A tryptophan on a strand of the target sits beside a helix-borne leucine, forming a hydrophobic patch with lysine and arginine side chains around its rim. The target is a bacterial HicA family toxin from a type II toxin-antitoxin system, and a series of antibody Fv variants was ranked against it. All structures and effects on binding described here were predicted by a model, not measured in a laboratory.

Target sequence: MSEFLELKRNEFEAFLLRFSRPGSLKFRNNKWVGLNREGKPFTVHVKHGSTRKYPPPLIKAVAKDLKVSLEEFQEWHKNL

Starting design: VH: QVQLQESGPGLVKPSETLSLTCTVSGFSIRLFAWHWVRQAPGKGLEWLGVIYNPERAQYNTPFTSRLTISVDTSKNQFSLKLSSVTAADTAVYYCARLAPLALDHWGQGTLVTVSS VL: EIVLTQSPDFQSVTPKEKVTITCRASQSIYDDLHWYQQKPDQSPKLLIKHATTLQSGIPSRFSGSGSGTDFTLTINSLEAEDAATYYCQQSGSATWTFGQGTKLEIK

Here is the predicted structure of the unmutated complex.
Amino acid sequence: MSEFLELKRNEFEAFLLRFSRPGSLKFRNNKWVGLNREGKPFTVHVKHGSTRKYPPPLIKAVAKDLKVSLEEFQEWHKNL
Amino acid sequence: QVQLQESGPGLVKPSETLSLTCTVSGFSIRLFAWHWVRQAPGKGLEWLGVIYNPERAQYNTPFTSRLTISVDTSKNQFSLKLSSVTAADTAVYYCARLAPLALDHWGQGTLVTVSS
Amino acid sequence: EIVLTQSPDFQSVTPKEKVTITCRASQSIYDDLHWYQQKPDQSPKLLIKHATTLQSGIPSRFSGSGSGTDFTLTINSLEAEDAATYYCQQSGSATWTFGQGTKLEIK
């Protein structure tokens, strides 16, 4: 099944920035916070400060909160 | 190694358009966001604006009528055009990367002089 | 517009001393405050992000503190290479601003 992929730290941060509203992305209290494309708030909890890889189940959950379809994710990812 | 390099004419006449390009190497311009900052001789840093993708740019308030920031993803470049320049626009112009929360890489800067 | 006021504008300091630079915001910006170093004829260099987080590759003698409106950059044991101008910058609003800068030179 074609699916969401693991992201490295830089790629994960770029993913959040790309699909959040401009200027809304912040990192506070060990959490990423911002507004998705619909103007609704999202939060991503970071349990480990040295995380280098973000697994597919997390990416899928974050994509849902960002209102990013699997097709949009795949198009973005292949152009990395 | 992420590297940014400004290029463009160093001398521009008053009332004309200042045009600069930042070439990004070692990193895809499609990731993160890209800023222009300038510094008049002997003065502090002044934020000009940011581009997130071809359809999303944001400009500092004094520049909204004169400034355009654009991106060419095929060339891995982004550009600045500042119209109707005066001597007050004489400055070193820097391009910089937002990744994702602060400006972590800067170009070397290019001096643009606005003079008759 | 959020105005950032740095203090002092200029300071002449002795090597190995502790240096403190302050930045005050005209309204609360939480921790959306970053510090940059600019040496003569060079580009700015990121030192501290989000008030307190040291950028990778920056010496541990640099530290940042504060939140809300009052922020401090500290250099615990000044070295000669730290002679530079230091800027704070806020990202708490859609329109970014820099402080006016603090120039440090070595006695």
């Amino acid at each position: 099944m074609s699916e969401f992929l693991e992201l490295k730290r830089n790629e994960f941060e770029a993913f959040l920035l790309r699909f959040s509203r401009p200027g809304s992305l912040k990192f506070r209290n060990n959490k990423w916070v911002g507004l998705n494309r619909e103007g609704k708030p999202f939060t991503v909890h970071v349990k480990h400060g040295s995380t280098r890889k973000y697994p597919p189940p997390l990416i899928k959950a974050v994509a849902k909160d960002l209102k990013v379809s699997l097709e949009e994710f795949q198009e973005w990812h292949k152009n990395l | 190694q992420v590297q940014l390099q400004e290029s463009g004419p160093g001398l521009v006449k008053p009332s004309e358009t200042l045009s600069l390009t930042c070439t990004v190497s070692g990193f895809s311009i499609r990731l993160f966001a890209w800023h222009w900052v300038r510094q008049a001789p002997g003065k502090g840093l002044e934020w000009l604006g940011v581009i997130y993708n071809p359809e999303r740019a944001q400009y500092n308030t004094p520049f909204t009528s004169r400034l355009t920031i654009s991106v060419d993803t095929s060339k891995n470049q982004f550009s600045l055009k500042l119209s109707s320049v005066t001597a007050a626009d004489t400055a070193v112009y820097y391009c910089a990367r937002l990744a994702p929360l602060a400006l972590d890489h800067w170009g070397q800067g290019t001096l643009v002089t606005v003079s008759s | 517009e959020i105005v950032l006021t740095q203090s002092p504008d200029f300071q002449s300091v002795t090597p190995k001393e502790k240096v403190t630079i302050t930045c005050r915001a005209s309204q609360s910006i939480y921790d959306d405050l970053h510090w940059y170093q600019q040496k003569p004829d060079q580009s700015p260099k990121l030192l501290i992000k989000h008030a307190t987080t040291l950028q990778s590759g920056i010496p541990s003698r640099f530290s940042g503190s504060g939140s809300g409106t009052d922020f401090t950059l500290t250099i615990n044991s000044l070295e000669a290479e730290d002679a530079a101008t230091y800027y704070c910058q806020q990202s708490g609003s859609a329109t970014w601003t820099f402080g006016q800068g603090t120039k440090l030179e070595i006695k």

Binder residues are marked VH or VL, and unmarked residues belong to the target. Numbering is sequential along each chain and follows no antibody scheme. Each step edited the current lead, initially the starting design, and was compared with it.

## Step 1: VH L31I + VL Y30W

VH L31I + VL Y30W ranked about level with the starting design. In CDR-H1, the isoleucine kept the leucine's contact with L80 but traded A14 for W76. In CDR-L1, the tryptophan lay against R28, as the tyrosine had. Contacts elsewhere with E13, K26 and F27 dropped away at no evident net cost, and neither edit was kept.

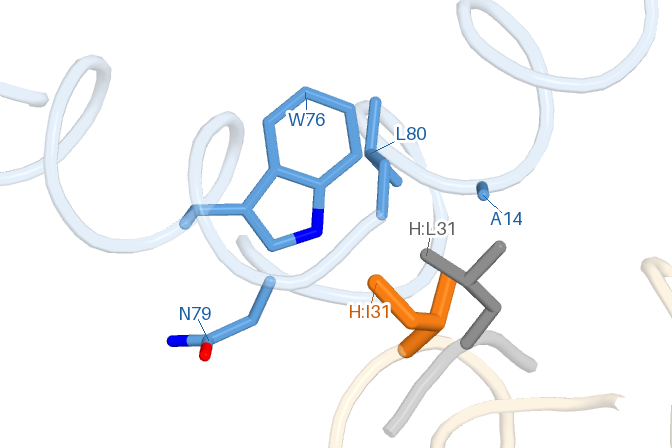
VH L31I near A14, W76, N79 and L80, with the old side chain in gray, the new one in orange and target residues in blue. Here and below, any dashes link polar atoms that lie close in one sampled model; the description keeps to bonds found in a majority of the models.

## Step 2: VH Q58L + VL G92E

With VH Q58L + VL G92E, the design ranked better and became the current lead. VH Q58 in CDR-H2 had lacked a steady partner, whereas leucine met the nonpolar ring of P22. VL E92 in CDR-L3 added a backbone hydrogen bond to K26 and a salt bridge to R28, although VL D32 lost its bridge to K26. Either edit could have supplied the gain.

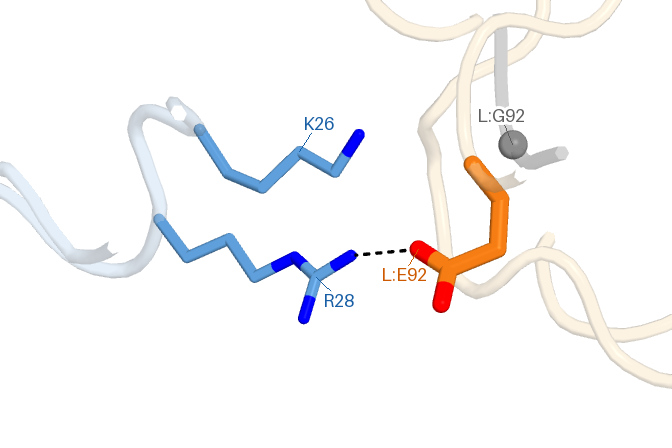
VL G92E beside K26 and R28.

## Step 3: VH L98I + VL Y30L

VH L98I + VL Y30L was expected to be a weaker binder and was dropped. Both side chains at VH 98 in CDR-H3 only grazed L17, and VL 30 still met R28, but VH L101 lost contact with L25. Leucine may suit arginine's flat end less well than an aromatic ring does, or isoleucine's branching may have shifted CDR-H3.

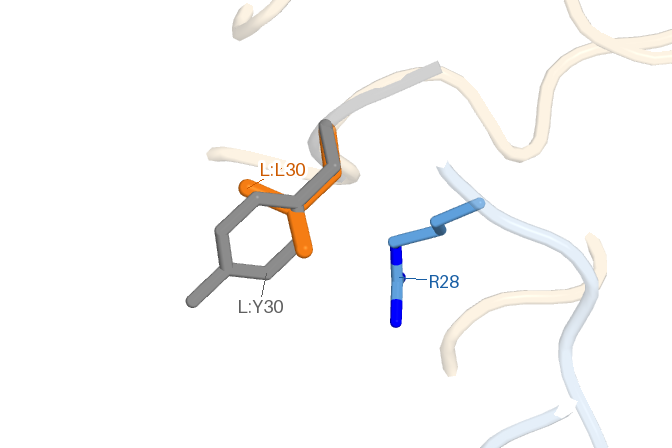
VL Y30L next to R28.

## Step 4: VH A33F

The single edit VH A33F ranked far worse and was discarded. The alanine in CDR-H1 had sat at the edge of L17, and with phenylalanine there the model could not place the binder reliably. The position probably lacks room for a large ring.

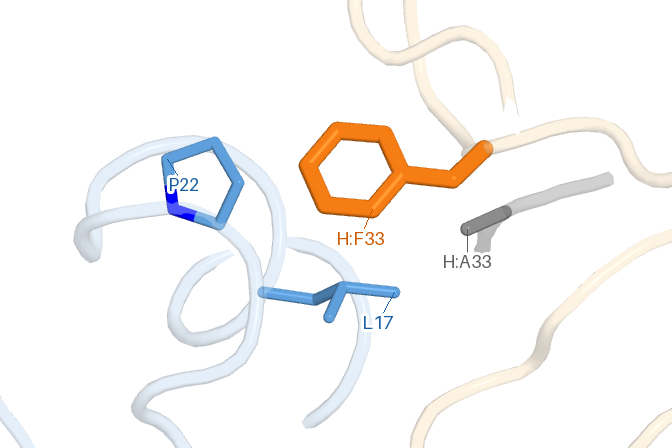
VH A33F with L17 and P22.

## Step 5: VH P100Y + VL E92A

By the model, VH P100Y + VL E92A was less likely to bind, so the current lead stayed. The CDR-H3 proline had rested against E13 and W32. Tyrosine instead reached R9 and made a backbone hydrogen bond to E13, while VH F32 lost E13, A14 and L17, suggesting that the extra bulk displaced it from the helix. VL A92 also gave up the bonds to K26 and R28, which left the cause unsettled.

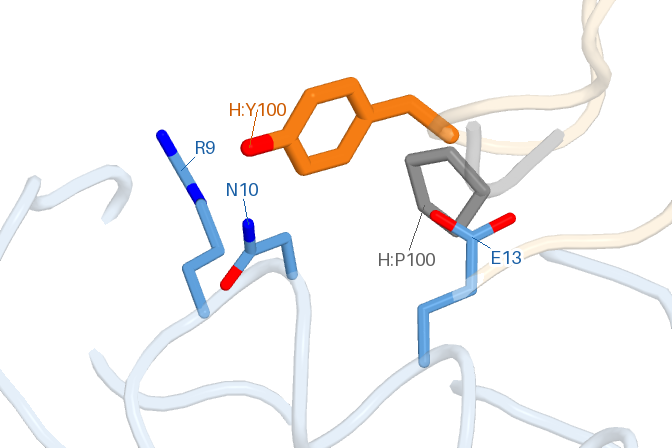
VH P100Y near R9, N10 and E13, with the old binder overlaid on the new pose.

## Step 6: VH L31W + VH P54D

VH L31W + VH P54D ranked worse and was set aside. Tryptophan kept L80 but exchanged A14 for N79. Aspartate in CDR-H2 lost the proline's close fit against R18 and formed no salt bridge in return. VH F32 also parted from N10 and E13, and VH N53 lost its backbone hydrogen bond to R18, so the hold on the helix appeared to loosen.

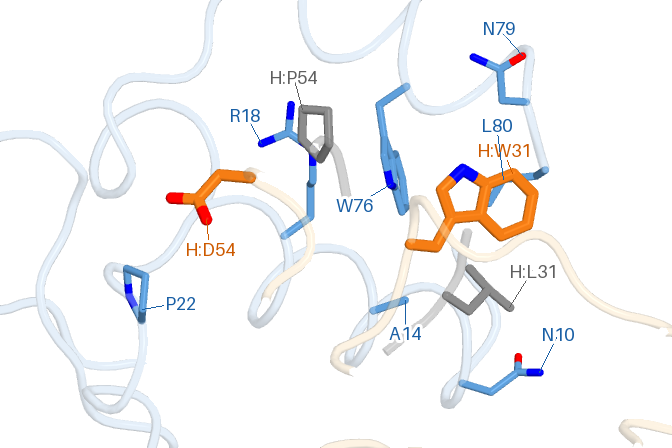
VH L31W + VH P54D among target residues including A14, R18, N79 and L80.

## Step 7: VH Y52E + VL E92G

The prediction for VH Y52E + VL E92G was a weaker binder, and neither edit was retained. The CDR-H2 tyrosine had covered L17 and P22 and hydrogen-bonded to the G23 backbone. Glutamate, seemingly a poor match for that nonpolar surface, merely brushed L17. Glycine removed VL E92's bonds to K26 and R28, and VH L58 left P22. New hydrogen bonds from VH R56 to the R18 and S20 backbone, which brought it near R18's positive charge, apparently did not compensate.

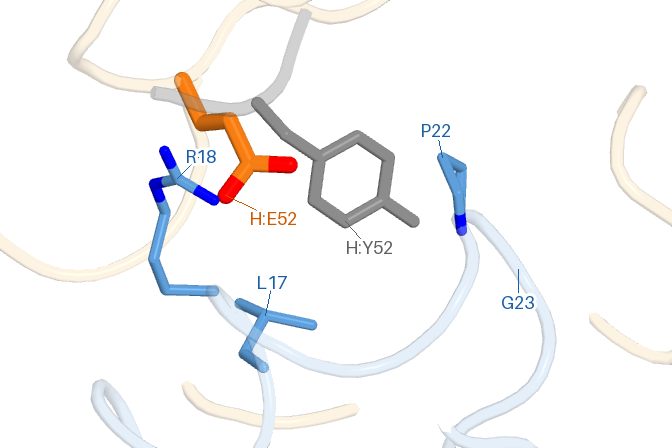
VH Y52E with L17, R18, P22 and G23.

## Step 8: VH L31Y

On its own, VH L31Y ranked worse, leaving the current lead in place. Leucine had fitted against A14 and L80, whereas tyrosine made only glancing contact with A14, W76 and N79. Together with the isoleucine and tryptophan variants, this suggested a preference for a medium-sized aliphatic side chain.

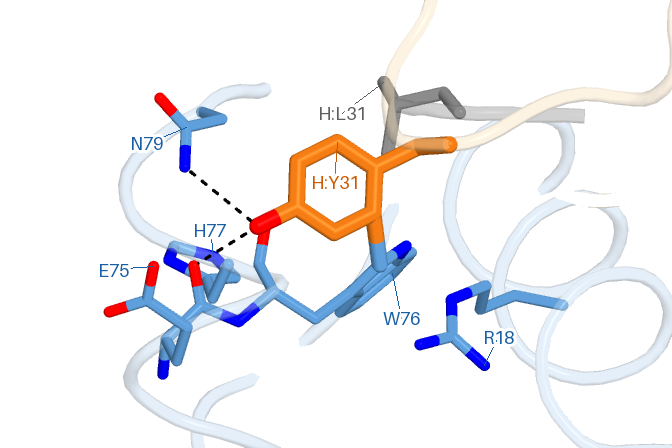
VH L31Y near R18, W76 and N79, with the old binder overlaid on the new pose.

## Step 9: VH F32E + VL S91A

VH F32E + VL S91A was far less likely to bind, by the model, and was rejected. No dependable arrangement of the complex emerged. The CDR-H1 phenylalanine had spanned N10, E13, A14 and L17, and glutamate would replace that broad contact with a negative charge near E13. This seemed the likelier cause, since VL S91 in CDR-L3 bonded to K26 through its backbone, as alanine also could.

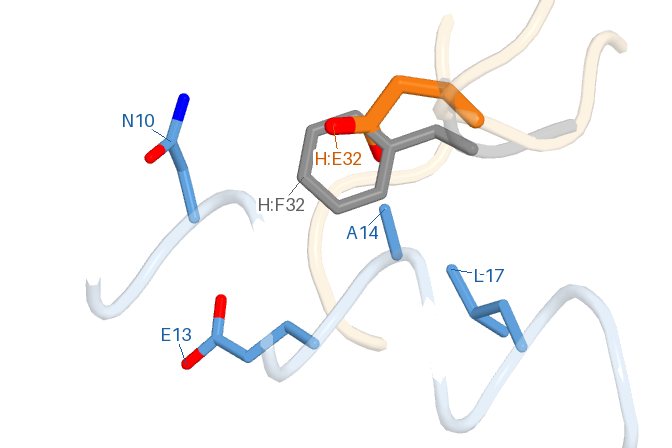
VH F32E with N10, E13, A14 and L17.

## Step 10: VH P100Y + VH L101W

The CDR-H3 pair VH P100Y + VH L101W ranked worse and went no further. Tyrosine again left W32 and reached toward R9. Tryptophan kept the leucine's contacts with F27 and W32 but lost L25 and K26. VH F32 came away from A14 and L17, as in step 5, hinting that bulk at VH 100 disturbs the neighboring loop.

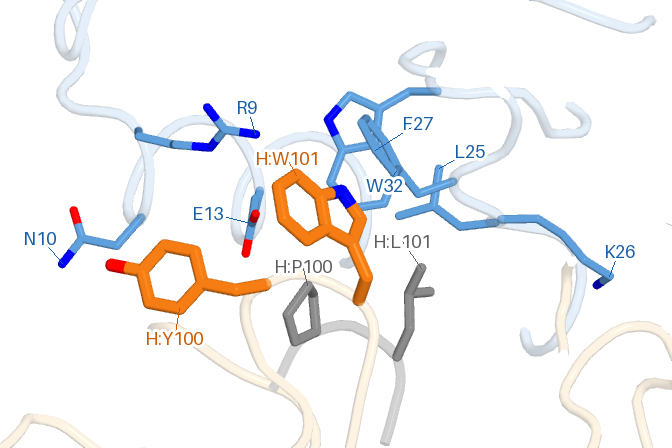
VH P100Y + VH L101W among R9, N10, E13, L25, K26, F27 and W32.

## Step 11: VH A33Q + VH Y52F

VH A33Q + VH Y52F was expected to be a far weaker binder and was not kept. The model found no trustworthy placement for it. Phenylalanine lacks the hydroxyl needed for the hydrogen bond to G23, and glutamine enlarged the small residue beside L17. The resemblance to step 4 pointed to crowding at VH 33, though both edits may have contributed.

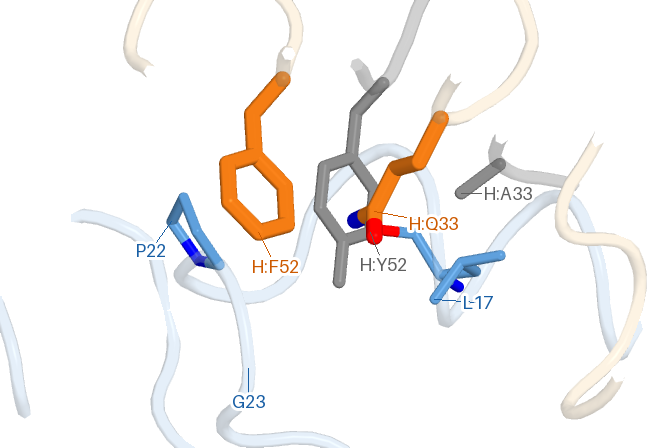
VH A33Q + VH Y52F near L17, P22 and G23.

## Step 12: VH N53D

VH N53D ranked better and was carried forward. The CDR-H2 asparagine had made a backbone hydrogen bond to R18, and aspartate formed a salt bridge instead. Adding a complementary charge with almost no change in size probably explained the gain. VH P54 lost contact with R18, while VH R56 bonded to the backbone of R18 and S20. The aspartate may also have eased repulsion between the two arginines.

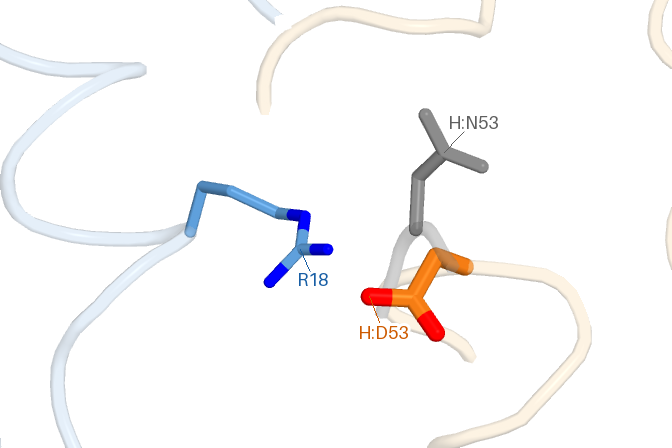
VH N53D beside R18.

## Step 13: VL E92G

VL E92G left the ranking essentially unchanged, and the current lead kept its glutamate. Glycine lost both the hydrogen bond to K26 and the salt bridge to R28, so these seemed to add little. By inference, VH Q58L had mattered more in step 2, as had the VH edits in steps 5 and 7.

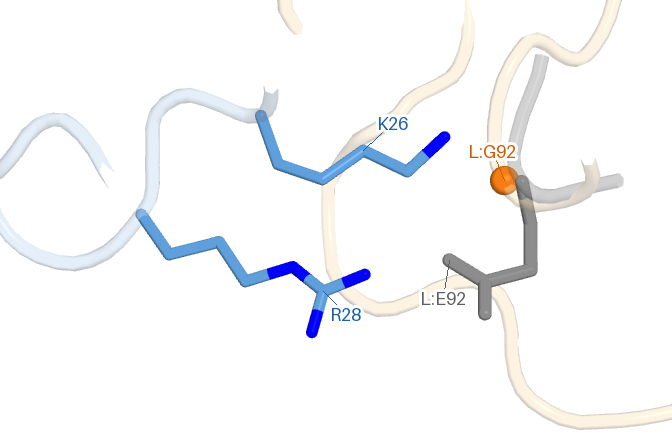
VL E92G with K26 and R28.

## Step 14: VL D31A + VL S91F

VL D31A + VL S91F was more likely to bind, by the model, and became the current lead. VL D31 in CDR-L1 had only skimmed F27 and R28, and alanine made no lasting contact. VL F91 kept the backbone hydrogen bond to K26 and also pressed against that lysine, plausibly along its hydrocarbon stem. VH L98 closed on L17, while VL E92 lost its bonds to K26 and R28. Better packing may explain the result, but neither edit was tested alone.

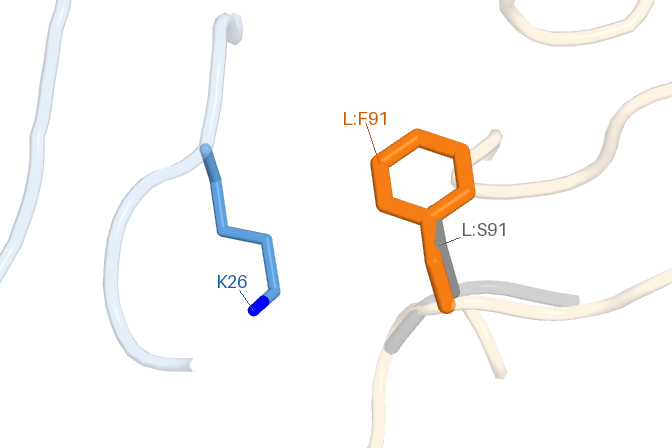
VL S91F next to K26.

## Step 15: VH L101M + VL F91S

VH L101M + VL F91S ranked worse and was dropped. Methionine, like tryptophan earlier, held F27 and W32 but missed L25 and K26. Serine kept the backbone hydrogen bond to K26 without the ring's contact. VL E92 regained its bonds and VH L31 reached W76, but the packing lost through one or both edits seemed to count for more.

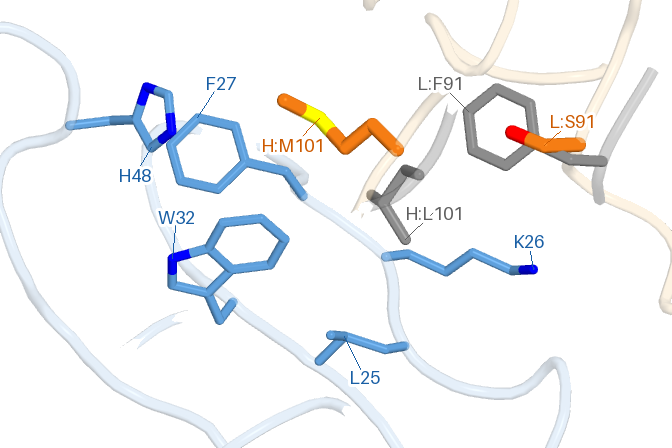
VH L101M + VL F91S with L25, K26, F27, W32 and H48.

## The overall lead

The best design came from step 14 and carried VH N53D + VH Q58L + VL D31A + VL S91F + VL G92E. It ranked far better than the start, and its interface was predicted with confidence.

Final design: VH: QVQLQESGPGLVKPSETLSLTCTVSGFSIRLFAWHWVRQAPGKGLEWLGVIYDPERALYNTPFTSRLTISVDTSKNQFSLKLSSVTAADTAVYYCARLAPLALDHWGQGTLVTVSS VL: EIVLTQSPDFQSVTPKEKVTITCRASQSIYADLHWYQQKPDQSPKLLIKHATTLQSGIPSRFSGSGSGTDFTLTINSLEAEDAATYYCQQFESATWTFGQGTKLEIK

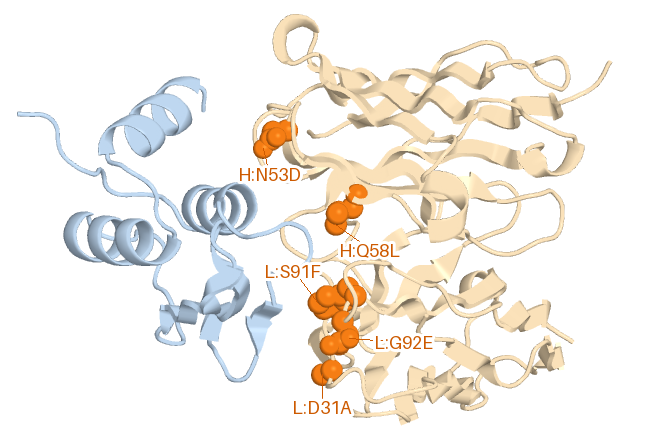
The whole final complex, with the target in pale blue, the binder in pale orange and side chains that differ from the start as orange spheres.

## What this target wants

The predictions favored a closely fitted hydrophobic center. An aromatic VH F32 lay along the helix from N10 to L17, a compact VH P100 met E13 and W32, and a branched VH L101 covered L25 through F27 as well as W32. Beside them, VH Y52 offered a ring to L17 and P22 and a hydroxyl to G23.

Around the rim, the model favored a short acid at VH 53 facing R18 and leucine at VH 31. Paired edits gave more tentative support to leucine at VH 58 against P22, and to aromatic rings at VL 91 and VL 30 against K26 and R28, respectively. VL D32 kept its salt bridge to R28, while the extra one from VL E92 appeared dispensable.

The clearest things to avoid were bulk at VH 33 and large aromatics at VH 31. Designs with acids at VH 32 or VH 52, tyrosine at VH 100, or tryptophan or methionine at VH 101 also ranked worse, although each of those edits came with a second one.